Trp52 is the landmark of this site: a broad, flat aromatic side chain on a strand of the target, with Leu51 beside it and the greasy pair Leu94 and Pro95 close by. Around this patch the character changes. Glu9 and Asn10 offer charge and polarity, Arg63 carries a positive charge, and the loop from Leu98 to Gly102 forms another edge.

The target is a Pop8-like domain-containing protein of the ribonucleases P/MRP subunit family, from Strophariaceae; the sequence may be one domain of it.

Target sequence: MQTTFLKAENFYFRLKVAPPTKNDLAIRKTIADALSQSFGQTSAATFLDILWTSEDGKECVIRVQRGDATKVAAALASWKELPRLSVSNESAFLPSILPTNGGL

The binder is an antibody Fv, with a heavy chain (VH) and a light chain (VL), each numbered sequentially along the chain shown.

Starting design: VH: EVQLVESGGGLVQPGGSLRLSCAASGFTFSSYGMHWVRQAPGKGLEWVASINLQFEFISYADSVKGRFTISADTSKNTAYLQMNSLRAEDTAVYYCARAENLFDRSTGNLVQYFDYWGQGTLVTVSS VL: DIQMTQSPSSLSASVGDRVTITCRASQSIRNNLAWYQQKPGKAPKLLIYSASTLQSGVPSRFSGSRSGTDFTLTISSLQPEDFATYYCQQAYTFSWTFGQGTKVEIK

Predicted complex (target, then binder):
């Protein structure tokens, strides 16, 4: 029997987006550009899921692979262009960054 | 075509253990939340435990924390509920249910609505 | 924990009646609520999710609405097959709490 695990193979960021946008392609391009600026062009291809974007375009939740989490966080912290993407919360445990504190 | 089939229920003494199984078919097992919901005879529904394979988390009701363990085997498309230190109040029909992983557009919460249920398996804890 | 209080706990009605069942949340859950129907000896069946969205295959006589923390399930014209117990369930937190149920009996 194989038992799954709560092995966290992914990592989650809640991001503030300024100026607001609901355009997932723009958010993806910004993250790719931030990664390229900080870590070189091959880092622009880092796996990224946008799980949710708020109705007002001011926030989103993204998923990356756990091994990429530090790289993504560093790239976003160093990114100074518009749109700004600020990490408001992060965790390997998705419920802890959602609007409700339901899983903790 | 979606099917959930529970098994492993039966009669057990207080303090005993049982393992329930929920065999799933007709959908991508690893993309859903799987849940155990129980119903004591003549009573309402009580959520027990959840495993979310897509987003890698587990949650338990306070009434079962430390006694029950939820798990899954993705190679068999099967969820499990290991029930230890059973008490008379654990007597119930145990259902497994699935939920599609949806982010509510207005809140951003990961919502779970139980769209398919198994037939249930009866656990009786009696001395 | 979010508590879900259903009312009434039971009711009797005639075929053709409009039936209304209420569920109140102990705090805001926005639209994150589902309604289930359970017939004796059967598993529950999802009727409504996101407070007001009908599940595929559910007859249009069923509807759901929200006013603040009060949620309503309405059966516009009760049918003999609607004899069942109805449950609400909150999906706002990860504890997935159910109401205690409302039993609908046909006169």
């Amino acid at each position: 029997m194989q038992t799954t695990f709560l092995k966290a193979e992914n990592f989650y960021f809640r991001l503030k987006v300024a100026p607001p946008t609901k355009n997932d392609l723009a958010i993806r391009k910004t993250i790719a550009d931030a990664l390229s600026q900080s870590f070189g062009q091959t880092s622009a291809a880092t796996f990224l899921d946008i799980l949710w974007t708020s109705e007002d375009g001011k926030e989103c939740v993204i998923r990356v692979q756990r091994g990429d989490a530090t790289k993504v966080a560093a790239a976003l912290a160093s990114w100074k262009e518009l749109p700004r993407l600020s990490v408001s919360n992060e965790s390997a445990f998705l419920p802890s960054i959602l609007p409700t504190n339901g899983g903790l | 075509e979606v099917q959930l089939v529970e098994s492993g229920g039966g009669l057990v003494q207080p303090g005993g253990s049982l393992r329930l199984s929920c065999a799933a078919s007709g959908f991508t097992f690893s993309s859903y939340g799987m849940h155990w919901v129980r119903q004591a005879p003549g009573k309402g529904l009580e959520w027990v435990a959840s495993i979310n394979l897509q987003f890698e988390f587990i949650s338990y009701a306070d009434s079962v924390k430390g006694r029950f363990t939820i798990s899954a085997d993705t190679s068999k498309n099967t969820a499990y509920l290991q029930m230890n230190s059973l008490r008379a109040e654990d007597t119930a029909v145990y259902y497994c249910a699935r939920a599609e992983n949806l982010f509510d557009r207005s809140t951003g919460n990961l919502v779970q609505y139980f769209d398919y249920w198994g037939q249930g398996t009866l656990v009786t804890v009696s001395s | 924990d979010i508590q879900m209080t259903q009312s009434p706990s039971s009711l009797s009605a005639s075929v053709g009646d409009r039936v209304t069942i209420t569920c109140r949340a102990s705090q805001s859950i926005r639209n994150n609520l589902a309604w289930y129907q359970q017939k004796p000896g059967k598993a529950p069946k999802l009727l409504i999710y996101s407070a007001s969205t009908l599940q595929s295959g559910v007859p249009s006589r069923f509807s759901g609405s929200r006013s603040g923390t009060d949620f309503t399930l309405t059966i516009s014209s009760l049918q003999p097959e609607d004899f069942a117990t109805y449950y609400c369930q909150q999906a706002y937190t990860f504890s997935w709490t159910f109401g205690q149920g409302t039993k609908v009996e046909i006169k």

In the starting model, CDR-H2 of VH supplies Phe55, Glu56, Phe57 and Ile58, and CDR-H3 lays Phe103 over Leu51, Trp52 and Leu94. From CDR-L3 of VL, Tyr92 reaches Thr100 and Phe94 reaches Pro95 and Leu98. Nothing here is measured: the structures are computed, and each effect is inferred by comparing how favorably a structure prediction model rates the interfaces.

## Trial 1: VH Phe55 and Gly108

This mutant combines two VH swaps, phenylalanine 55 to valine in CDR-H2 and glycine 108 to aspartate in CDR-H3. Phe55 packs on the target's Tyr12, Leu51 and Leu94, while Gly108 only grazes Trp52, Leu98 and Pro99. The pair is predicted to be strongly deleterious, and the starting design remains the working design. The model does not place either new residue reliably, so no new contacts can be read. A likely reason is that valine is too small to cover what the phenylalanine ring covers, and that aspartate brings charge to a largely nonpolar spot; the two effects cannot be separated.

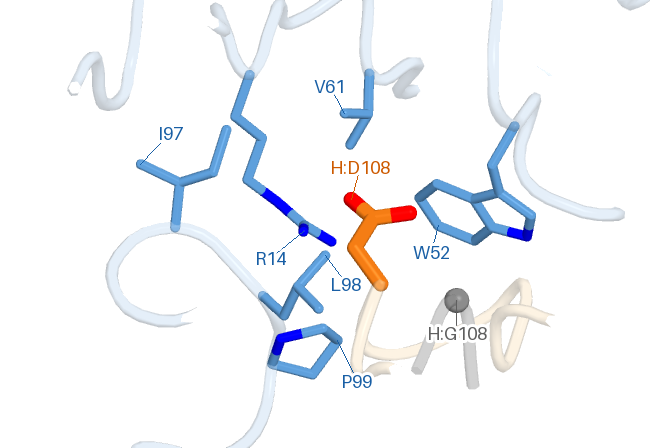
VH glycine 108 to aspartate, laid onto the earlier design's pose, with the old side chain in gray, the new one in orange and target residues including Trp52, Leu98 and Pro99 in blue. Here and below, any dashes link polar atoms that lie close in one sampled model; the description keeps to bonds found in a majority of the models.

## Trial 2: VH Phe57 and Glu100

Here VH phenylalanine 57 changes to tyrosine, and VH glutamate 100 to glutamine. Phe57, in CDR-H2, packs on the target's Phe93 and Pro95. Glu100, in CDR-H3, has no steady contact with the target. Predicted affinity decreases, and both swaps are dropped. The mutant's interface is not modelled with confidence. Tyrosine keeps the ring but adds a polar hydroxyl, which may sit poorly against such a nonpolar surface.

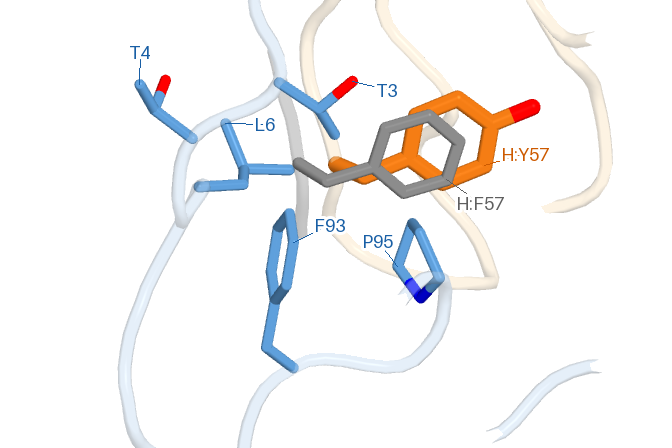
VH phenylalanine 57 to tyrosine, with target residues including Phe93 and Pro95.

## Trial 3: VH Phe57

A single swap, VH phenylalanine 57 to leucine, tests the same position alone. The old ring lies against Phe93 and Pro95 of the target. This change is predicted to impair binding severely, so Phe57 stays. Leucine's position against the target is uncertain in the model. It is nonpolar too, which suggests that greasiness alone is not enough here and that the flat aromatic ring matters.

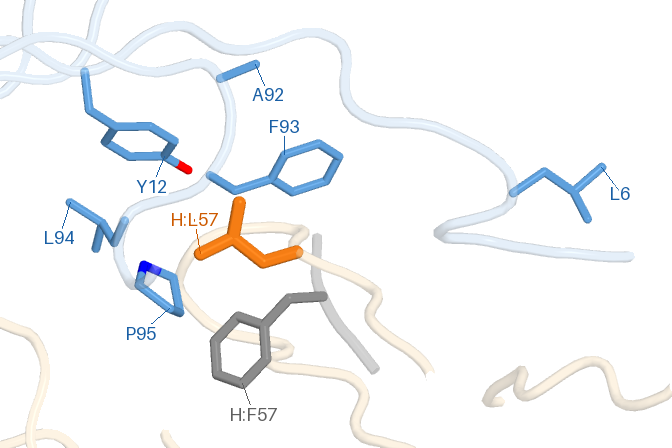
VH phenylalanine 57 to leucine, with target residues including Phe93, Leu94 and Pro95.

## Trial 4: VH Gly33

VH glycine 33 to alanine adds one methyl group in CDR-H1, at a residue with no steady contact to the target. The swap is predicted to be beneficial, and Ala33 joins the working design. Alanine makes no steady target contact either. Elsewhere, VL Thr93 now packs on the target's Gly103, while VL Phe94 loses its packing on Leu98. These contacts do not explain the gain; alanine's less flexible backbone may steady the loop, but that is only a guess.

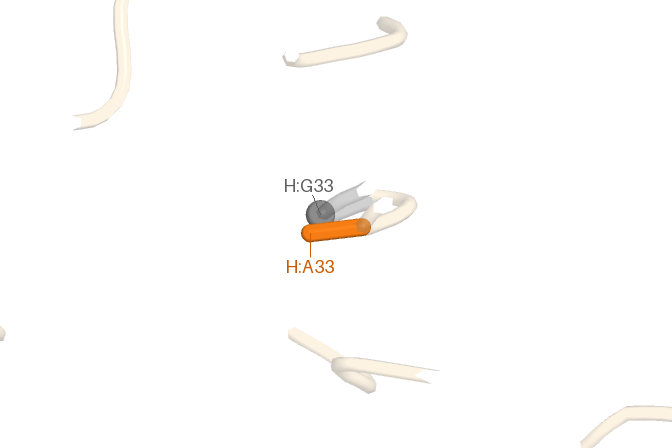
VH glycine 33 to alanine, with no target residue close enough to be drawn.

## Trial 5: VH Ser106 and Gly108

Two CDR-H3 residues change together: VH serine 106 to isoleucine and VH glycine 108 to leucine. Ser106 lightly touches the target's Glu55, and Gly108 again brushes Trp52, Leu98 and Pro99. The outcome is a large predicted loss of affinity, and the working design is unchanged. Neither new side chain has a dependable position. Both are much bulkier than what they replace, so crowding is a plausible cause, though the share of each swap is unknown.

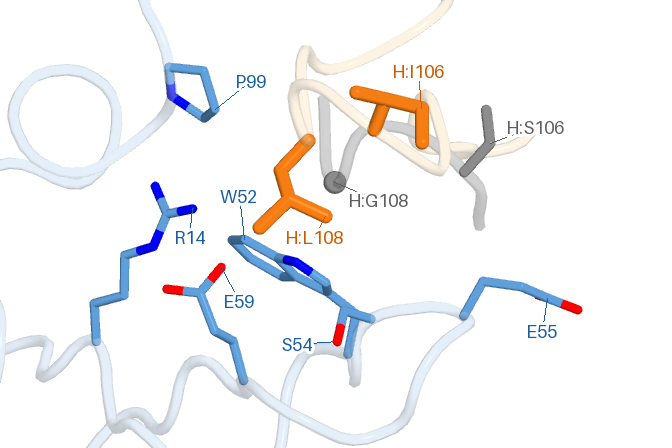
VH glycine 108 to leucine and serine 106 to isoleucine, with target residues including Trp52, Glu55 and Pro99.

## Trial 6: VH Phe55 and Glu56

This mutant carries VH phenylalanine 55 to glycine and VH glutamate 56 to valine. In the working design Phe55 packs on the target's Tyr12, Leu51, Arg63 and Leu94. Glu56 does more varied work: its side chain hydrogen-bonds to Asn10 and to the backbone of Glu9 and Asn10, its backbone pairs with that of Leu6, and it packs on Lys7 and Glu9, despite the like charge of Glu9 nearby. The pair is predicted to be very harmful and is not kept. The new interface cannot be read with confidence. Glycine has no side chain to pack and valine's cannot hydrogen-bond, so either loss could contribute.

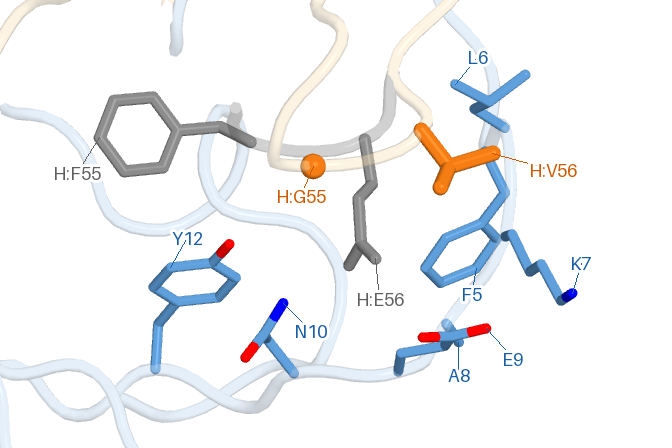
VH glutamate 56 to valine and phenylalanine 55 to glycine, laid onto the earlier design's pose, with target residues including Glu9, Asn10 and Tyr12.

## Trial 7: VH Phe57 and Gly108

VH phenylalanine 57 becomes isoleucine and VH glycine 108 becomes glutamate. Phe57 now packs on the target's Thr3 as well as Phe93 and Pro95; Gly108 still has only its light touch on Trp52, Leu98 and Pro99. Predicted affinity decreases sharply, and both original residues stay. The model gives no trustworthy placement for the replacements. Isoleucine, like leucine before it, is nonpolar but lacks a ring, which probably weakens this spot; the glutamate may add to the harm.

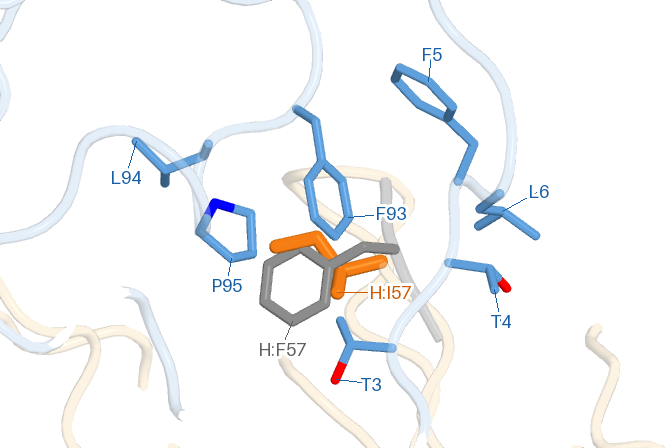
VH phenylalanine 57 to isoleucine, laid onto the earlier design's pose, with target residues including Thr3, Phe93 and Pro95.

## Trial 8: VH Glu56 and Arg105

The swaps are VH glutamate 56 to asparagine and VH arginine 105 to glutamate. Glu56 holds its hydrogen bonds around the target's Glu9 and Asn10. Arg105, in CDR-H3, hydrogen-bonds to Trp52 through its backbone rather than its side chain. Together they are predicted to be severely deleterious, and the working design stands. Contacts in the mutant remain unresolved. Asparagine is polar but shorter and uncharged, so it may not reproduce glutamate's bonds, while reversing the charge at 105 may carry its own cost.

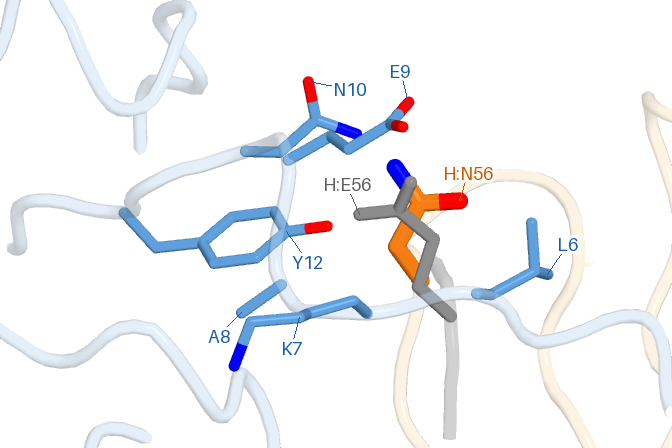
VH glutamate 56 to asparagine, with target residues including Glu9, Asn10 and Tyr12.

## Trial 9: VH Ile58

One swap is made, VH isoleucine 58 to threonine, at the end of the CDR-H2 contact stretch. Ile58 packs on the target's Leu6, and its backbone pairs with that of Thr4. The mutant is predicted to bind far less well, and Ile58 is retained. Threonine's contacts are not confidently modelled. It is similar in shape but smaller and more polar, so weaker packing against Leu6 is the likely reason.

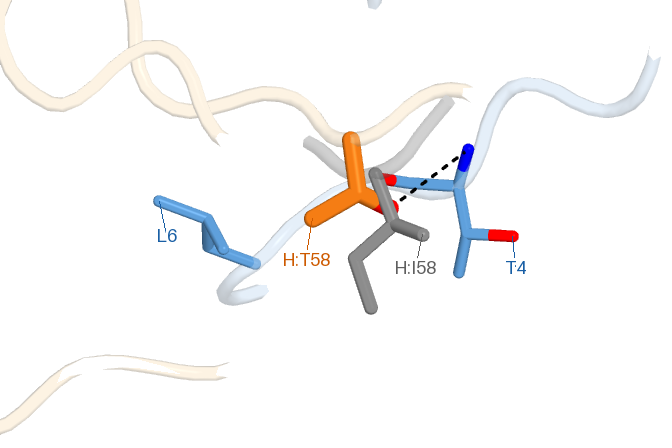
VH isoleucine 58 to threonine, with target residues Thr4 and Leu6.

## Trial 10: VH Ser59 and VL Phe94

This mutant changes both chains: VH serine 59 to histidine and VL phenylalanine 94 to threonine. Ser59 hydrogen-bonds to the target's Thr3 and packs on it. Phe94, in CDR-L3, packs on Met1, Pro95 and Gly102. The combination is predicted to impair binding greatly, so neither swap is carried forward. No new contact can be assigned reliably. Threonine offers far less nonpolar surface than phenylalanine, and histidine is much larger than serine; either could be at fault.

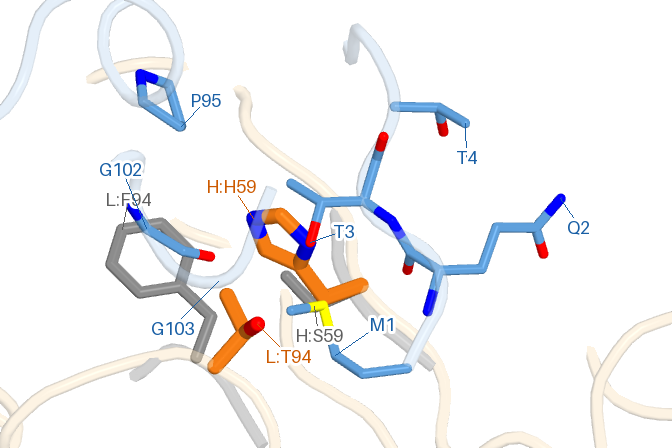
VL phenylalanine 94 to threonine and VH serine 59 to histidine, laid onto the earlier design's pose, with target residues including Met1, Thr3, Pro95 and Gly102.

## Trial 11: VH Gln54 and Asn109

VH glutamine 54 changes to aspartate, and VH asparagine 109 to glutamine. Gln54, in CDR-H2, hydrogen-bonds to the target's Arg63 through its backbone. Asn109, in CDR-H3, hydrogen-bonds to Thr100 and packs on it. The pair is predicted to be helpful, and both swaps enter the working design. Asp54 keeps the backbone bond and adds a salt bridge with Arg63, while Gln109 moves its packing to Pro99. VH Arg105 and Thr107 gain backbone hydrogen bonds, to Glu55 and Arg14; VH Trp47 loses its packing on Met1, and Glu56 loses its packing on Lys7 and Glu9. The new pairing of opposite charges at Arg63 is the most likely source of the gain, though the swaps are not tested apart.

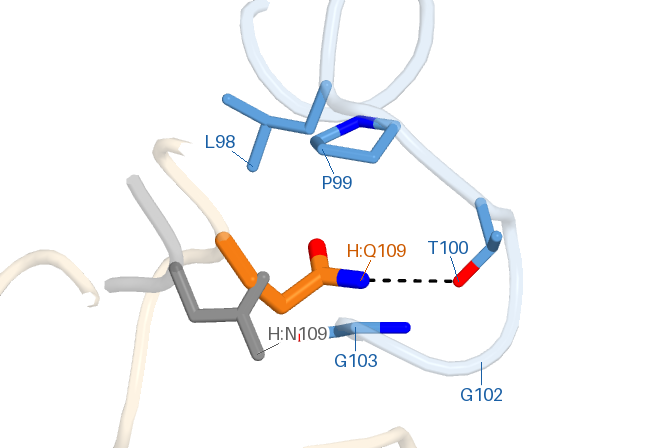
VH asparagine 109 to glutamine, with target residues including Leu98, Pro99 and Thr100.

## Trial 12: VL Arg30 and Ser95

Two VL swaps come next, arginine 30 to tyrosine in CDR-L1 and serine 95 to valine in CDR-L3. Neither old residue has a steady contact with the target. Predicted affinity increases, and both changes are kept. The new residues make no steady contact themselves. Nearby, VH Phe103 now packs on the target's Leu98 and VL Tyr92 on Pro99 and Thr100, while the recent backbone bonds from VH Arg105 to Glu55 and VH Thr107 to Arg14 disappear. Any benefit is therefore probably indirect, and the contacts do not show which swap supplies it.

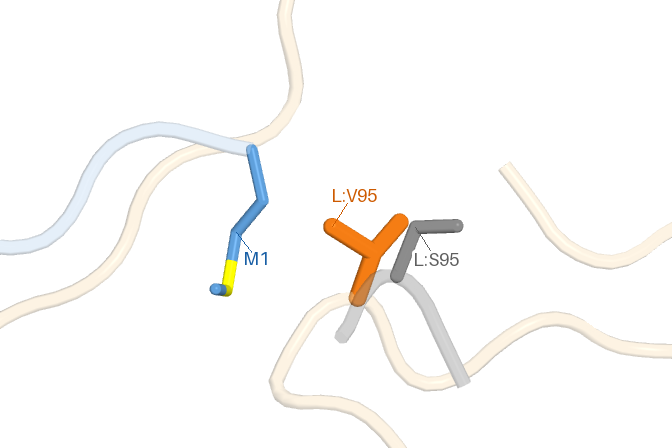
VL serine 95 to valine, with target residue Met1.

## Trial 13: VH Asp104

VH aspartate 104 to glutamate lengthens an acidic side chain in CDR-H3 by one carbon. Asp104 hydrogen-bonds to the target's Trp52 through its backbone. The swap is predicted to be harmful, and Asp104 stays. Glu104 keeps the backbone bond, and neighboring Arg105 even gains packing on Glu55. The listed contacts thus give no reason for the decline.

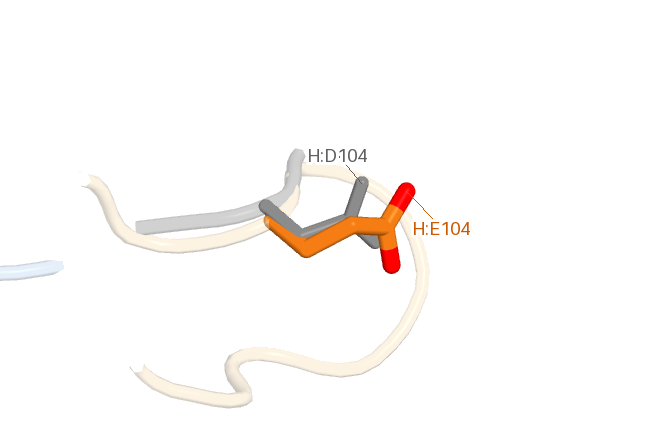
VH aspartate 104 to glutamate, with no target residue close enough to be drawn.

## Trial 14: VH Glu100

VH glutamate 100 to glutamine, seen earlier beside another swap, is now made alone. Glu100 has no steady contact with the target. The change is predicted to be neutral, and the working design keeps Glu100. Glutamine makes no steady contact either, which fits a position whose charge the target hardly senses.

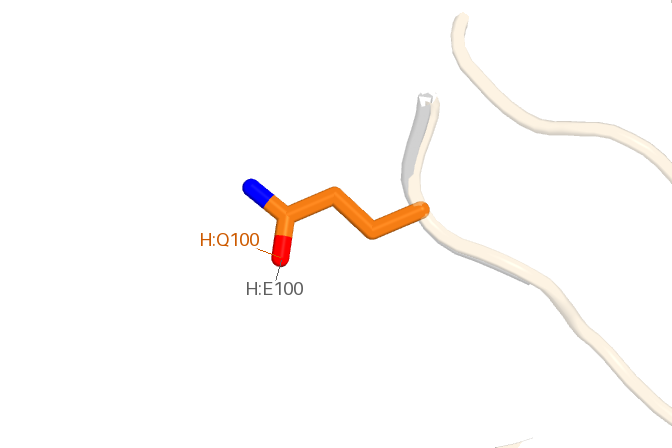
VH glutamate 100 to glutamine, with no target residue close enough to be drawn.

## Trial 15: VH Glu100 and Asp104

The two previous swaps are combined: VH glutamate 100 to glutamine and VH aspartate 104 to glutamate. Residue 100 lacks a steady target contact, and residue 104 hydrogen-bonds to Trp52 through its backbone. The double mutant is predicted to be about as good as the working design, which is left as it is. Both residues keep their former contact patterns. Since glutamate 104 looks harmful alone but harmless here, its cost is uncertain, and the contacts do not settle the matter.

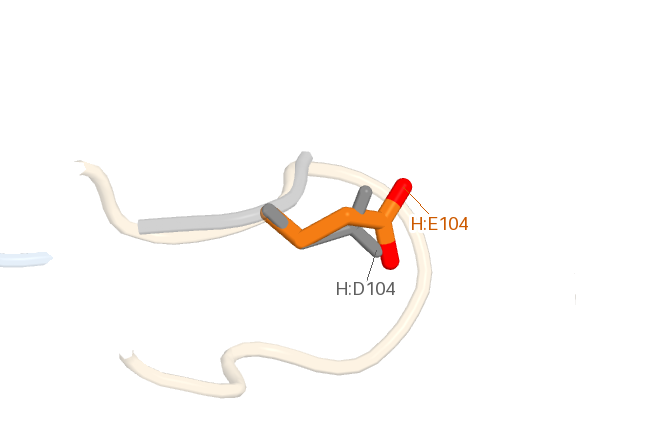
VH aspartate 104 to glutamate, with no target residue close enough to be drawn.

## Trial 16: VH Glu56 and Asp104

VH glutamate 56 becomes tyrosine, and VH aspartate 104 becomes glycine. Glu56 hydrogen-bonds through its side chain to Asn10 and to the backbone of Glu9 and Asn10, and packs on Glu9; Asp104 has its backbone bond to Trp52. This mutant is predicted to bind less well, and the working design holds. Tyr56 packs on Lys7 and Glu9 but makes none of the old hydrogen bonds, and Gly104 merely skims Trp52. The backbone bond from Asp54 to Arg63 is also lost, as is packing by VH Phe103 on Leu98 and VL Tyr92 on Pro99. The missing hydrogen bonds at 56 are a reasonable explanation, but the swap at 104 may share the blame.

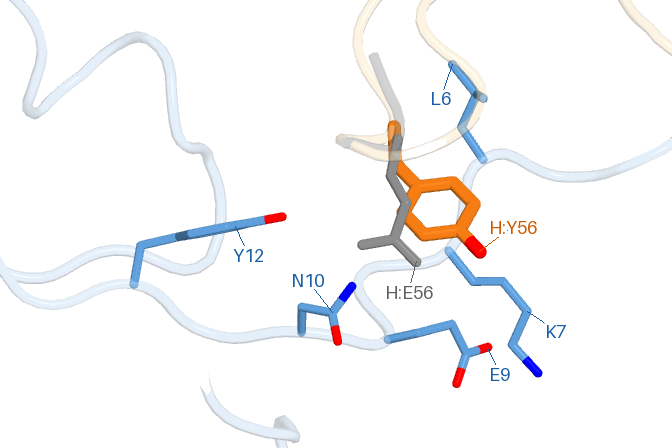
VH glutamate 56 to tyrosine, with target residues including Lys7, Glu9 and Asn10.

## Trial 17: VH Asp54 and Phe57

This mutant pairs VH aspartate 54 to serine with VH phenylalanine 57 to tyrosine. Asp54 forms a salt bridge with the target's Arg63 as well as a backbone hydrogen bond to it, and Phe57 packs on Phe93 and Pro95. The result is a large predicted drop in affinity, and neither swap is adopted. Ser54 keeps the backbone bond but not the salt bridge, and Tyr57 still packs on the same two residues. Losing the charge pairing probably matters, with the hydroxyl of tyrosine as a possible second cost.

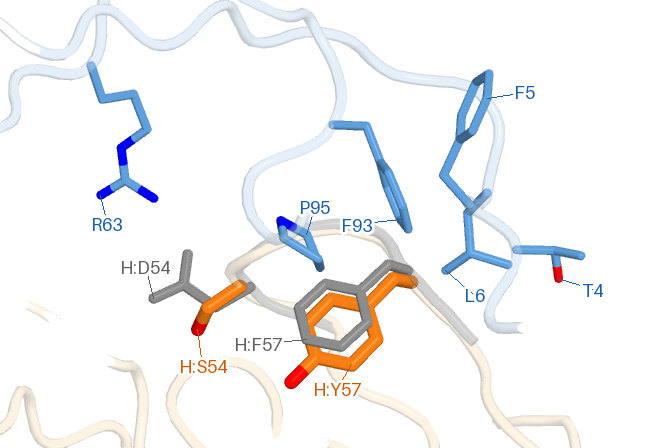
VH phenylalanine 57 to tyrosine and aspartate 54 to serine, with target residues including Arg63, Phe93 and Pro95.

## The resulting design

The best design is the one reached in trial 12. It carries glycine 33 to alanine, glutamine 54 to aspartate and asparagine 109 to glutamine in VH, and arginine 30 to tyrosine and serine 95 to valine in VL. Its predicted affinity is far better than that of the starting design, and its interface is confidently modelled.

Final design: VH: EVQLVESGGGLVQPGGSLRLSCAASGFTFSSYAMHWVRQAPGKGLEWVASINLDFEFISYADSVKGRFTISADTSKNTAYLQMNSLRAEDTAVYYCARAENLFDRSTGQLVQYFDYWGQGTLVTVSS VL: DIQMTQSPSSLSASVGDRVTITCRASQSIYNNLAWYQQKPGKAPKLLIYSASTLQSGVPSRFSGSRSGTDFTLTISSLQPEDFATYYCQQAYTFVWTFGQGTKVEIK

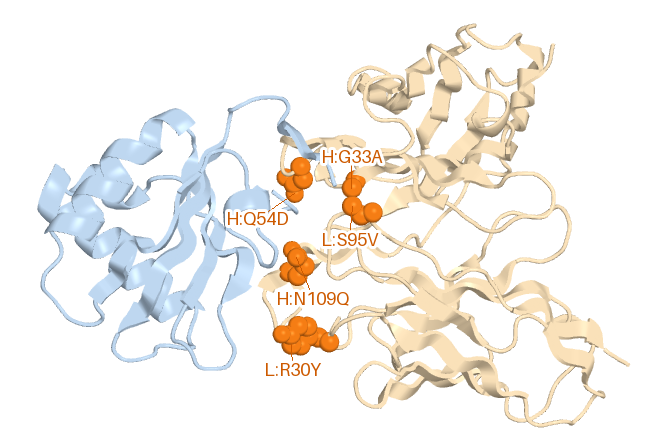
The whole final complex, with the target in pale blue, the binder in pale orange and the side chains that differ from the start as orange spheres.

## What this target wants from a binder

The predictions favor a CDR-H2 that alternates greasy and acidic contacts. Position 57 of VH wants phenylalanine against Phe93 and Pro95: leucine alone is strongly unfavorable, and isoleucine and tyrosine fare badly in combinations. Position 58 wants a nonpolar side chain such as isoleucine against Leu6, since threonine alone is costly. Position 55 appears to need a large aromatic ring over Tyr12, Leu51 and Leu94, though valine and glycine were tried only alongside other swaps.

Between these, acidic side chains suit the polar parts of the site. Aspartate at 54 can pair with Arg63, and glutamate at 56 can hydrogen-bond around Glu9 and Asn10. Asparagine, valine and tyrosine at 56 all accompany losses, but never alone, so that preference is likely rather than proven.

In CDR-H3, Phe103 covers Leu51, Trp52, Leu94 and Leu98 and was never varied. Glycine at 108 seems best left small, as aspartate, glutamate and leucine all appear in poor mutants, each with a partner swap. Glutamine at 109 is compatible with the Pro99 edge. Aspartate at 104 is a sensible default, with the cost of glutamate there unsettled, while position 100 tolerates glutamine.

On VL, Tyr92 and Phe94 supply aromatic packing along Pro95, Pro99, Thr100 and Gly102; replacing Phe94 with a small polar residue is risky, though that too was tested only in a pair. Finally, alanine at VH 33, and tyrosine 30 with valine 95 in VL, suggest that residues without steady target contacts can still improve predicted binding, for reasons the contacts leave open.